Scientist: The target is a DUF2442 domain-containing protein from Alteromonadales, possibly just one domain of it, and the binder is a nanobody.

The target sequence is: MNKLSISEAANKHVTIDFNDYDNPKWSEAEKILEVELSFDRIGNQVAGIDEGIFPSFIKDDIKIDAGWDNWSGCYLLSTSKQGDELLKQLAVRLSK

The starting nanobody is: EVQLVESGGGLVQAGGSLRLSCVASGIIIEDVQMAWYRQPPGNERDWVATILGSLPFYADSVKGRFTVSRDNAKNTLYLQMNSLEPEDTATYYCWDSWDEIWGQGTLVTVSS

Computed backbone of the complex, before any changes:
Amino acid sequence: MNKLSISEAANKHVTIDFNDYDNPKWSEAEKILEVELSFDRIGNQVAGIDEGIFPSFIKDDIKIDAGWDNWSGCYLLSTSKQGDELLKQLAVRLSK
Amino acid sequence: EVQLVESGGGLVQAGGSLRLSCVASGIIIEDVQMAWYRQPPGNERDWVATILGSLPFYADSVKGRFTVSRDNAKNTLYLQMNSLEPEDTATYYCWDSWDEIWGQGTLVTVSS
């Protein structure tokens, strides 16, 4: 089972770390947000050597930031209280 | 065995309201992520609304008119549909994302 880590980030909101760049649960998370829940992708992708930023997921007032780094692999980061609940629910579904 | 049974559909005039119910058995709906979909005649199923914990999400076409909710004690998902339009005519389906199970559907017909 590919592992997820859920914790509180520096901004005091929930983050999900996928721990590897190739965790198949990353693609599953993207599908749930974009296809099932119709989140839009906003912003530019920025890639560095040790880290990068993916376009954010946004719907209504909820913005979920996304990226990767050498320590977390891919990650999702909430920016709101509603985003916190969304990521907690998403993590439950992905852990199935 | 997981079963989802929709009810509450019927014929209603434009501008009217209906409340759909989806009674679940074999699962506890509080523990799963539930949604409503609809299939207009001759078309594919379209997403309508999803409830995740306490968070509702809506398709743009129904936002402000429809409300998804649940009653955990009755293990029942609801869709309150207000200000109905002829374009809302469809068979409405309950969906359990965890088990990937559909109900049988309930037909809503909105006449002008």

Where is the site?

Colleague: It spans the target's helical residues Glu36 and Leu37, a helical stretch from Gln82 to Arg93, strand residues Lys59 and Ile62, and loop residues Ser38, Phe39, Asp60 and Lys96. Numbering runs sequentially along each chain, without an antibody scheme. All structures and binding effects here are computational predictions, with no experimental measurements behind them.

Scientist: Each trial is compared with the best design so far, the template. Does Gln33 to Glu, in CDR1, reduce predicted binding?

Colleague: Yes, it reduces it sharply. Gln33 hydrogen-bonds to the backbone of the target's Gln89 and rests against Arg93, whereas the Glu variant has no reliable binding pose. A charge may be costly in this partly nonpolar spot, even with an arginine nearby.

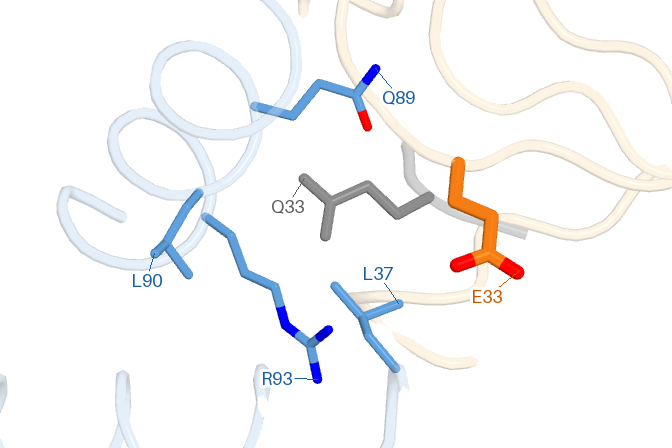
Gln33 to Glu near the target's Leu37, Gln89, Leu90 and Arg93, with the old side chain gray, the new one orange and target residues blue. Only one of the repeated predictions is pictured each time, with dashes for its possible hydrogen bonds; the text follows the consensus of the predictions, so the two can differ.

Scientist: Do Leu52 to Ile and Ser54 to Thr, together in CDR2, give the target a stronger partner?

Colleague: Yes, a stronger one is predicted. Ile52 keeps leucine's contacts with the target's Leu37 and Gln89 and adds Leu86. Thr54 keeps serine's backbone and side-chain hydrogen bonds to the target's Glu85 and also nestles against it. The binder's Gln33 gains a hydrogen bond to Arg93. This trial cannot divide the credit, and both mutations enter the template.

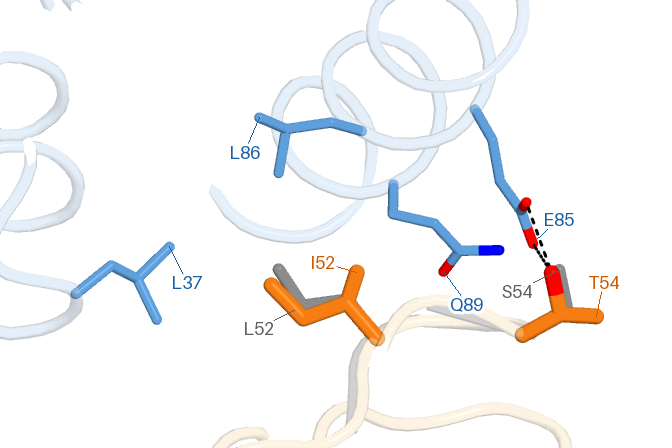
Leu52 to Ile and Ser54 to Thr, with the target's Leu37, Glu85, Leu86 and Gln89.

Scientist: What's the predicted effect of Leu55 to Tyr, in CDR2, on binding?

Colleague: Negative, and strongly so. Leu55 sits against the target's Gln82, Glu85 and Leu86. With tyrosine, no convincing complex emerges, perhaps because a broad ring cannot fit leucine's place on the helix.

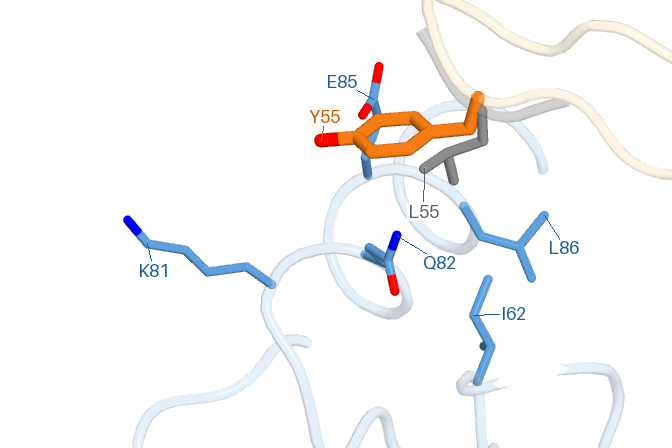
Leu55 to Tyr, laid onto the earlier pose, with the target's Ile62, Gln82, Glu85 and Leu86.

Scientist: Does Leu55 to Arg with Tyr58 to Ala, both in CDR2, raise, lower or preserve binding?

Colleague: It lowers predicted binding severely. The template has Leu55 on the helix and the backbone of Tyr58 hydrogen-bonded to the target's Lys59, but the variant cannot be placed with confidence. Either mutation, or both, could be responsible.

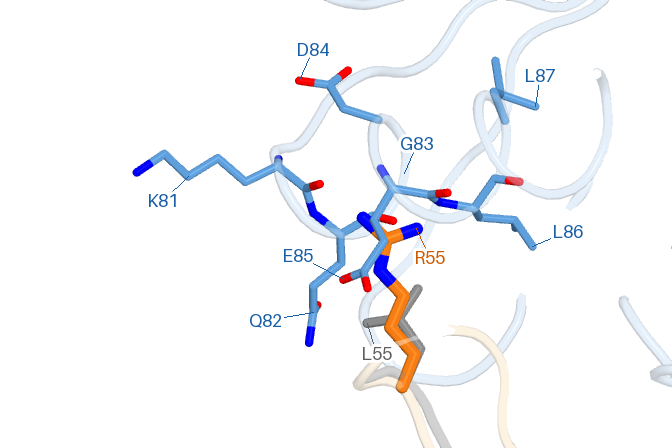
Leu55 to Arg, laid onto the earlier pose, with the target's Lys81 through Leu87.

Scientist: Should Leu55 to Arg on its own bind worse than the template?

Colleague: Yes, far worse in the prediction. The pose is again uncertain, so arginine suffices without any change at 58. Pairing with the target's Glu85 is conceivable, but a long, charged side chain probably replaces leucine poorly against the target's Leu86.

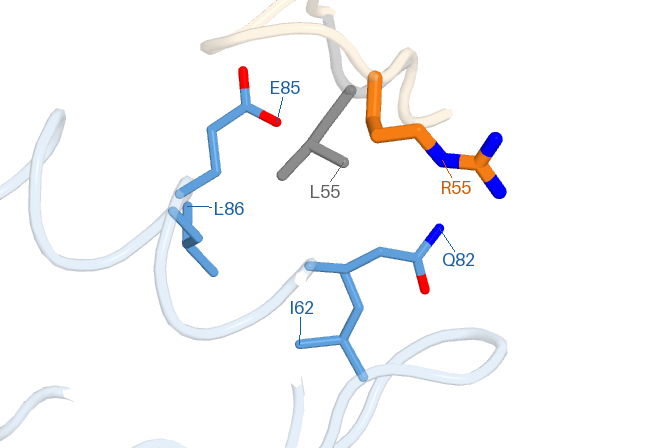
Leu55 to Arg, laid onto the earlier pose, with the target's Ile62, Gln82, Glu85 and Leu86.

Scientist: What does Thr50 to Ser, in CDR2, do to the strength of the complex?

Colleague: It weakens the modelled complex greatly. Thr50 leans on the target's Leu37, and serine leaves no dependable pose. The hydroxyl survives this swap, which suggests that threonine's methyl group matters to the fit.

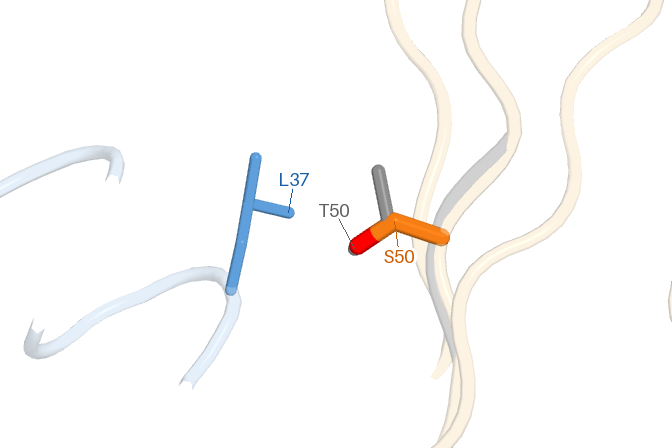
Thr50 to Ser, laid onto the earlier pose, with the target's Leu37.

Scientist: Does returning Ile52 to Leu reduce binding?

Colleague: Yes, predicted binding drops. Leucine still meets the target's Leu37 and Gln89 but loses Leu86, and the binder's Gln33 loses its hydrogen bond to Arg93. Since Thr54 stays, this isolates a benefit of isoleucine, plausibly from branching closer to the backbone.

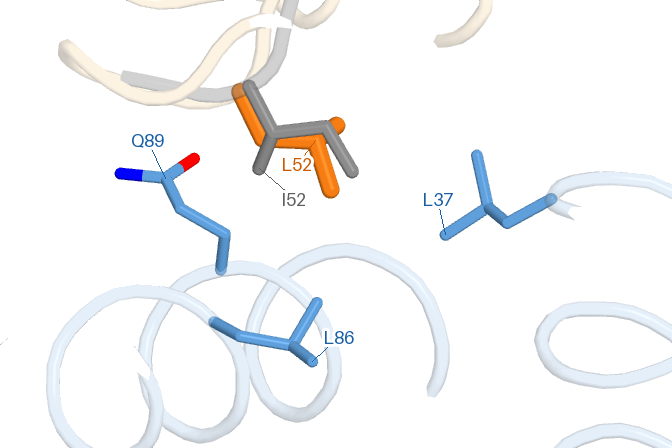
Ile52 to Leu, with the target's Leu37, Leu86 and Gln89.

Scientist: Does Leu55 to Val give the target a stronger partner than the template?

Colleague: No, a much weaker one is expected, with no trustworthy pose. Valine is nonpolar but shorter, and may not span the target's Gln82, Glu85 and Leu86. Taken with tyrosine and arginine, this suggests a need for leucine's particular shape.

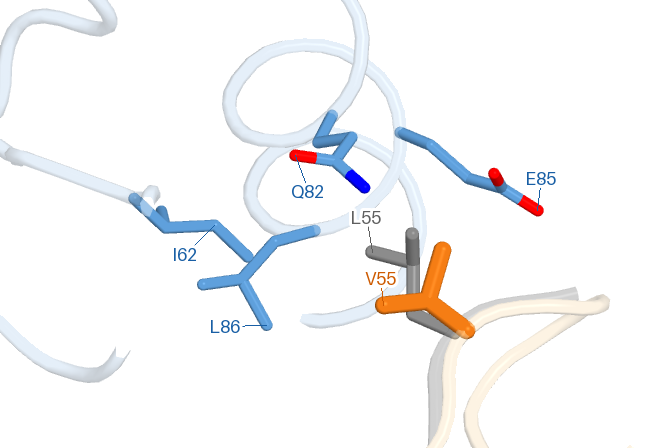
Leu55 to Val, laid onto the earlier pose, with the target's Ile62, Gln82, Glu85 and Leu86.

Scientist: What's the effect of Ser97 to Trp, in CDR3?

Colleague: Very negative for predicted binding. Ser97 lies against the target's Arg93, while the tryptophan variant finds no secure placement. Indole rings can stack on arginine, but there is probably too little room here.

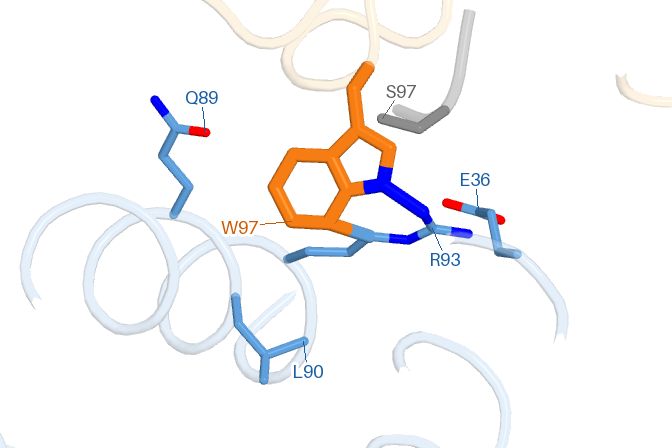
Ser97 to Trp, with the target's Glu36, Gln89, Leu90 and Arg93.

Scientist: Does Asp99 to Glu, in CDR3, raise, lower or preserve binding?

Colleague: It raises predicted binding. The contacts don't explain why: either acid only grazes the target's Lys96, while the binder's Phe57 loses contact with Leu37 and its Trp98 with Val92. Glu99 joins the template.

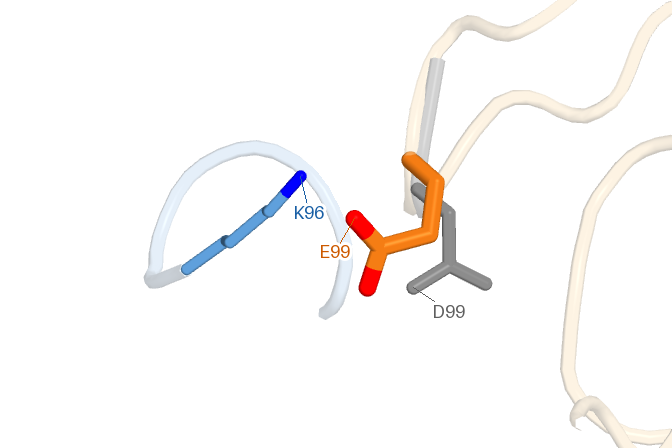
Asp99 to Glu, with the target's Lys96.

Scientist: Should the Gln33 to Met variant bind worse than the template?

Colleague: No, it is predicted to bind better. Glutamine's hydrogen bond to the target's Arg93 gives way to methionine lying along Gln89, Leu90 and Arg93, and the binder's Trp98 regains Val92. A flexible, uncharged chain seems to suit Leu90 and the carbon stems of its polar neighbours, which also fits the glutamate result. Met33 is carried forward.

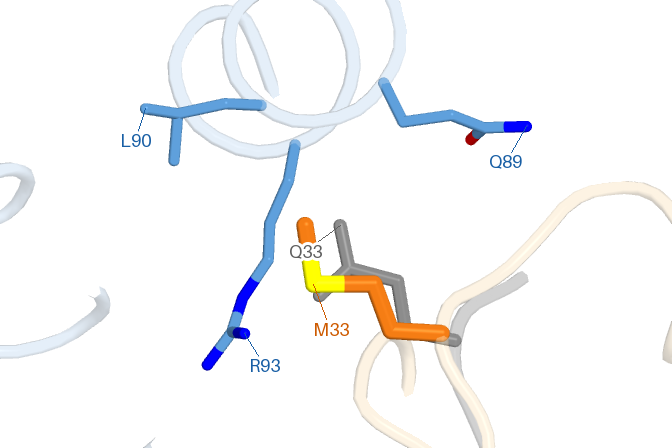
Gln33 to Met, with the target's Gln89, Leu90 and Arg93.

Scientist: What does Glu100 to Arg, in CDR3, do to the strength of the complex?

Colleague: It weakens it substantially in the prediction. Glu100 only brushes the target's Arg93. Arginine forms a salt bridge with the target's Glu28 but brings positive charge close to Arg93. The binder's Glu99 gains a salt bridge to Lys96 and its Glu30 a backbone hydrogen bond to Gln89, yet the backbone hydrogen bonds from its Tyr58 to Lys59 and Trp98 to Lys96 disappear. Repulsion and those losses may outweigh the gains.

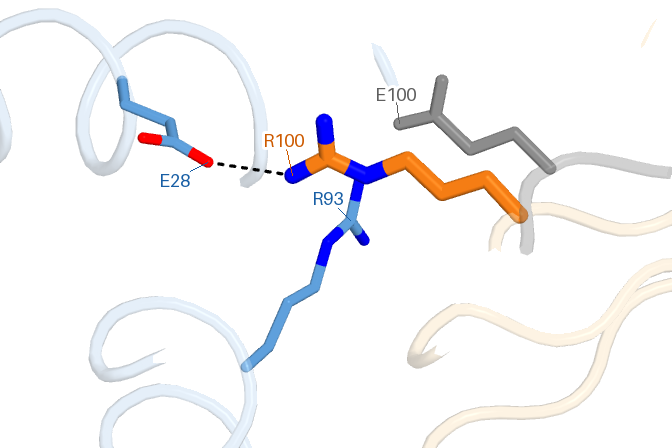
Glu100 to Arg, with the target's Glu28 and Arg93.

Scientist: Does Trp95 to Lys, in CDR3, reduce binding?

Colleague: Yes, the predicted reduction is large. Trp95 makes only glancing contact with the target's Glu36 and Arg93, and lysine makes nothing lasting. The binder's Met33 leaves Gln89, Leu90 and Arg93 for Glu36, its Glu100 approaches the like-charged Glu36, and its Phe57 picks up Leu37. Tryptophan may hold its neighbours in position.

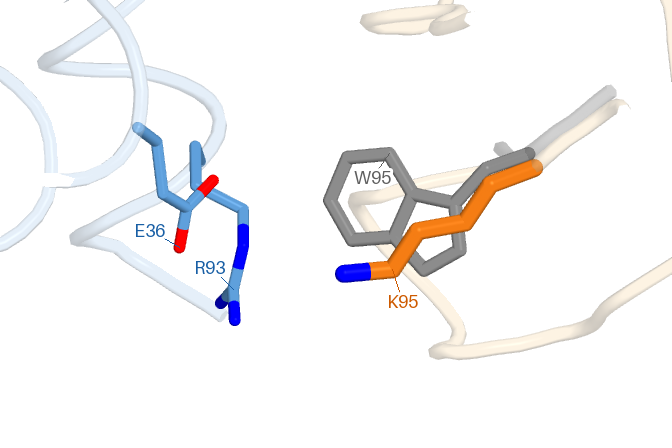
Trp95 to Lys, with the target's Glu36 and Arg93.

Scientist: Does Ile52 to Val give the target a stronger partner?

Colleague: No, a roughly equivalent one is predicted. Valine keeps the target's Leu37, Leu86 and Gln89, and the binder's Phe57 gains Leu37. Valine shares isoleucine's branching at the beta carbon, which may matter more than length. The template retains Ile52.

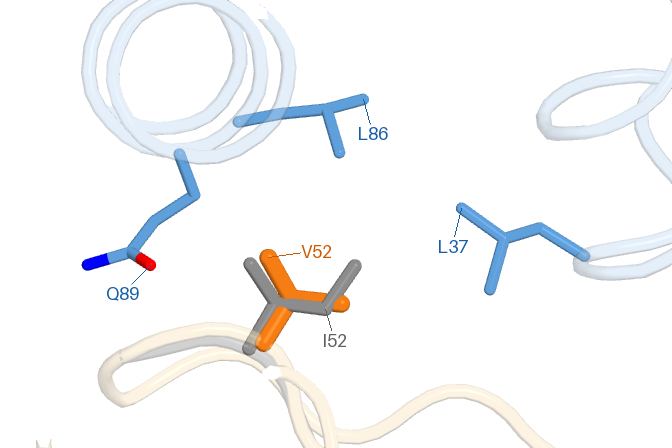
Ile52 to Val, with the target's Leu37, Leu86 and Gln89.

Scientist: And the effect of Ile52 to Met?

Colleague: Heavily negative for computed binding. Methionine touches the same target residues, and the binder's Phe57 gains Leu37. However, the binder's Met33 loses Gln89 and Leu90, and its Trp98 loses Val92. The longer, unbranched chain may unsettle the surrounding fit, so reaching Leu86 is not enough.

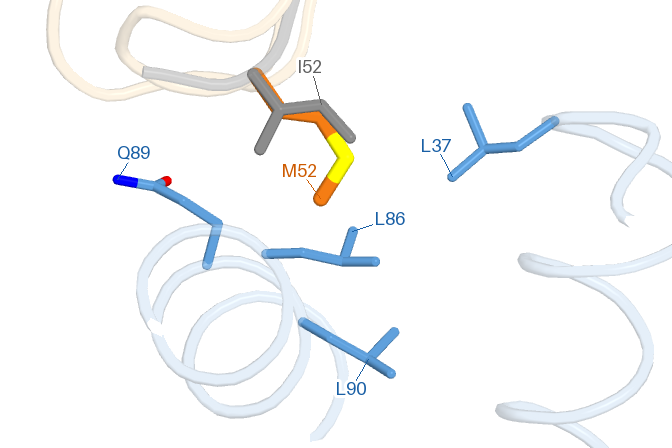
Ile52 to Met, with the target's Leu37, Leu86, Gln89 and Leu90.

Scientist: Does Trp98 to Tyr, in CDR3, raise, lower or preserve binding?

Colleague: It lowers predicted binding. Tyrosine keeps the backbone hydrogen bond and side-chain contact with the target's Lys96 but misses Val92. Tryptophan's larger ring probably covers this end of the helix better.

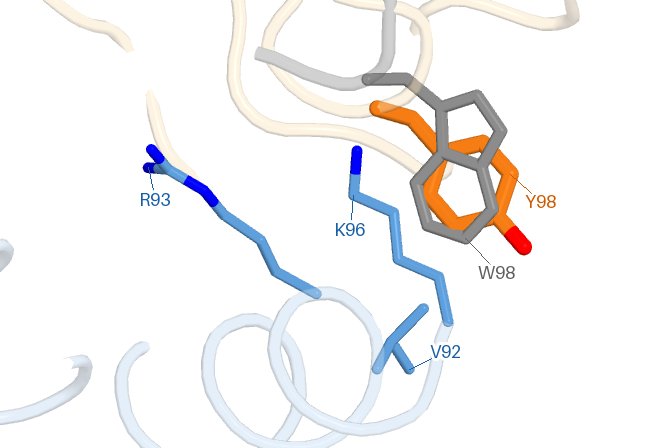
Trp98 to Tyr, with the target's Val92, Arg93 and Lys96.

Scientist: Should Thr50 to Phe bind worse than the template?

Colleague: Yes, it is expected to bind far worse. Where threonine meets the target's Leu37, phenylalanine yields no credible pose. Given the serine result, this space appears to need a close match in size.

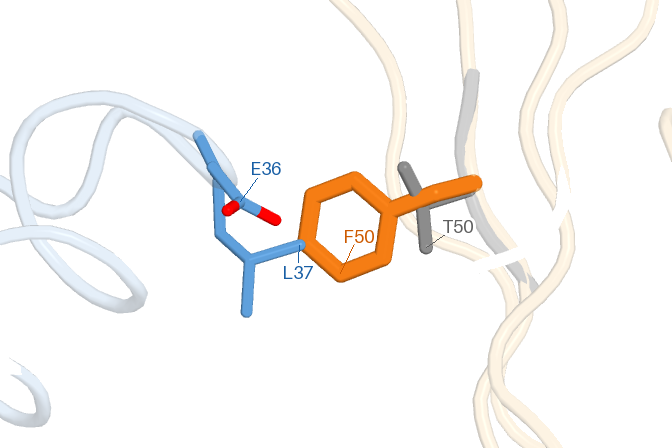
Thr50 to Phe, laid onto the earlier pose, with the target's Glu36 and Leu37.

Scientist: What does Asp31 to Tyr in CDR1, combined with Thr54 to Lys in CDR2, do to the strength of the complex?

Colleague: It weakens the predicted complex considerably. Either residue at 31 merely skims the target's Gln89. Lys54 keeps the backbone hydrogen bond to the target's Glu85 but loses threonine's side-chain bond and snug contact, with no salt bridge in return. The binder's Leu55 also loses Leu86. That casts suspicion on lysine, though neither mutation is isolated.

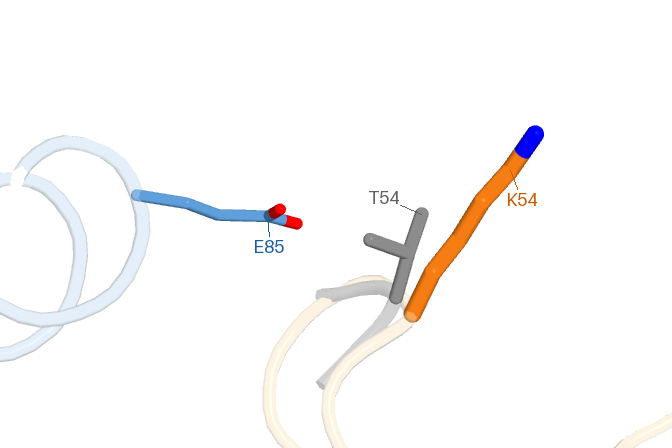
Thr54 to Lys, with the target's Glu85.

Scientist: Which design is best overall?

Colleague: The template carrying Gln33 to Met, Leu52 to Ile, Ser54 to Thr and Asp99 to Glu. It is predicted to bind far better than the start, with a confidently modelled interface.

Its sequence is: EVQLVESGGGLVQAGGSLRLSCVASGIIIEDVMMAWYRQPPGNERDWVATIIGTLPFYADSVKGRFTVSRDNAKNTLYLQMNSLEPEDTATYYCWDSWEEIWGQGTLVTVSS

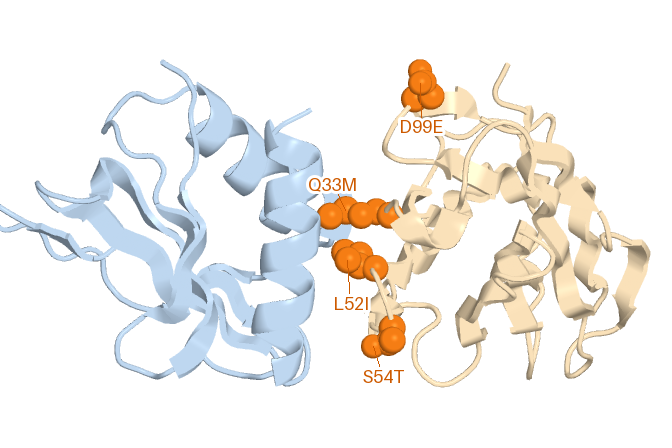
The whole final complex, with the target pale blue, the binder pale orange and side chains that differ from the start as orange spheres.

Scientist: What does this target want from a binder?

Colleague: The predictions favor closely fitted, mostly nonpolar side chains against the target's Leu37 and the helix from Gln82 to Arg93. On the binder, that means methionine at 33, threonine at 50, isoleucine or valine at 52 and leucine at 55. Thr54 supplies hydrogen bonds to the target's Glu85, although its advantage over serine is not isolated. In CDR3, they favor a small Ser97, tryptophans at 95 and 98, and glutamates at 99 and 100.

The binder's Trp47, Phe57, Tyr58 and Lys63 complete the modelled interface. Trp47 covers the target's Leu37, Ser38 and Lys59, while Phe57 covers Phe39, Lys59 and Ile62. The Tyr58 backbone bonds to Lys59, and Lys63 forms a salt bridge with Asp60. No trial varies any of these alone.

The predictions argue against bulky rings at binder positions 50, 55 and 97, smaller side chains at 50, 55 and 98, and leucine or methionine at 52. They also disfavor glutamate at 33 and positive charge at 55, 95 or 100, even where an opposite charge on the target lies nearby.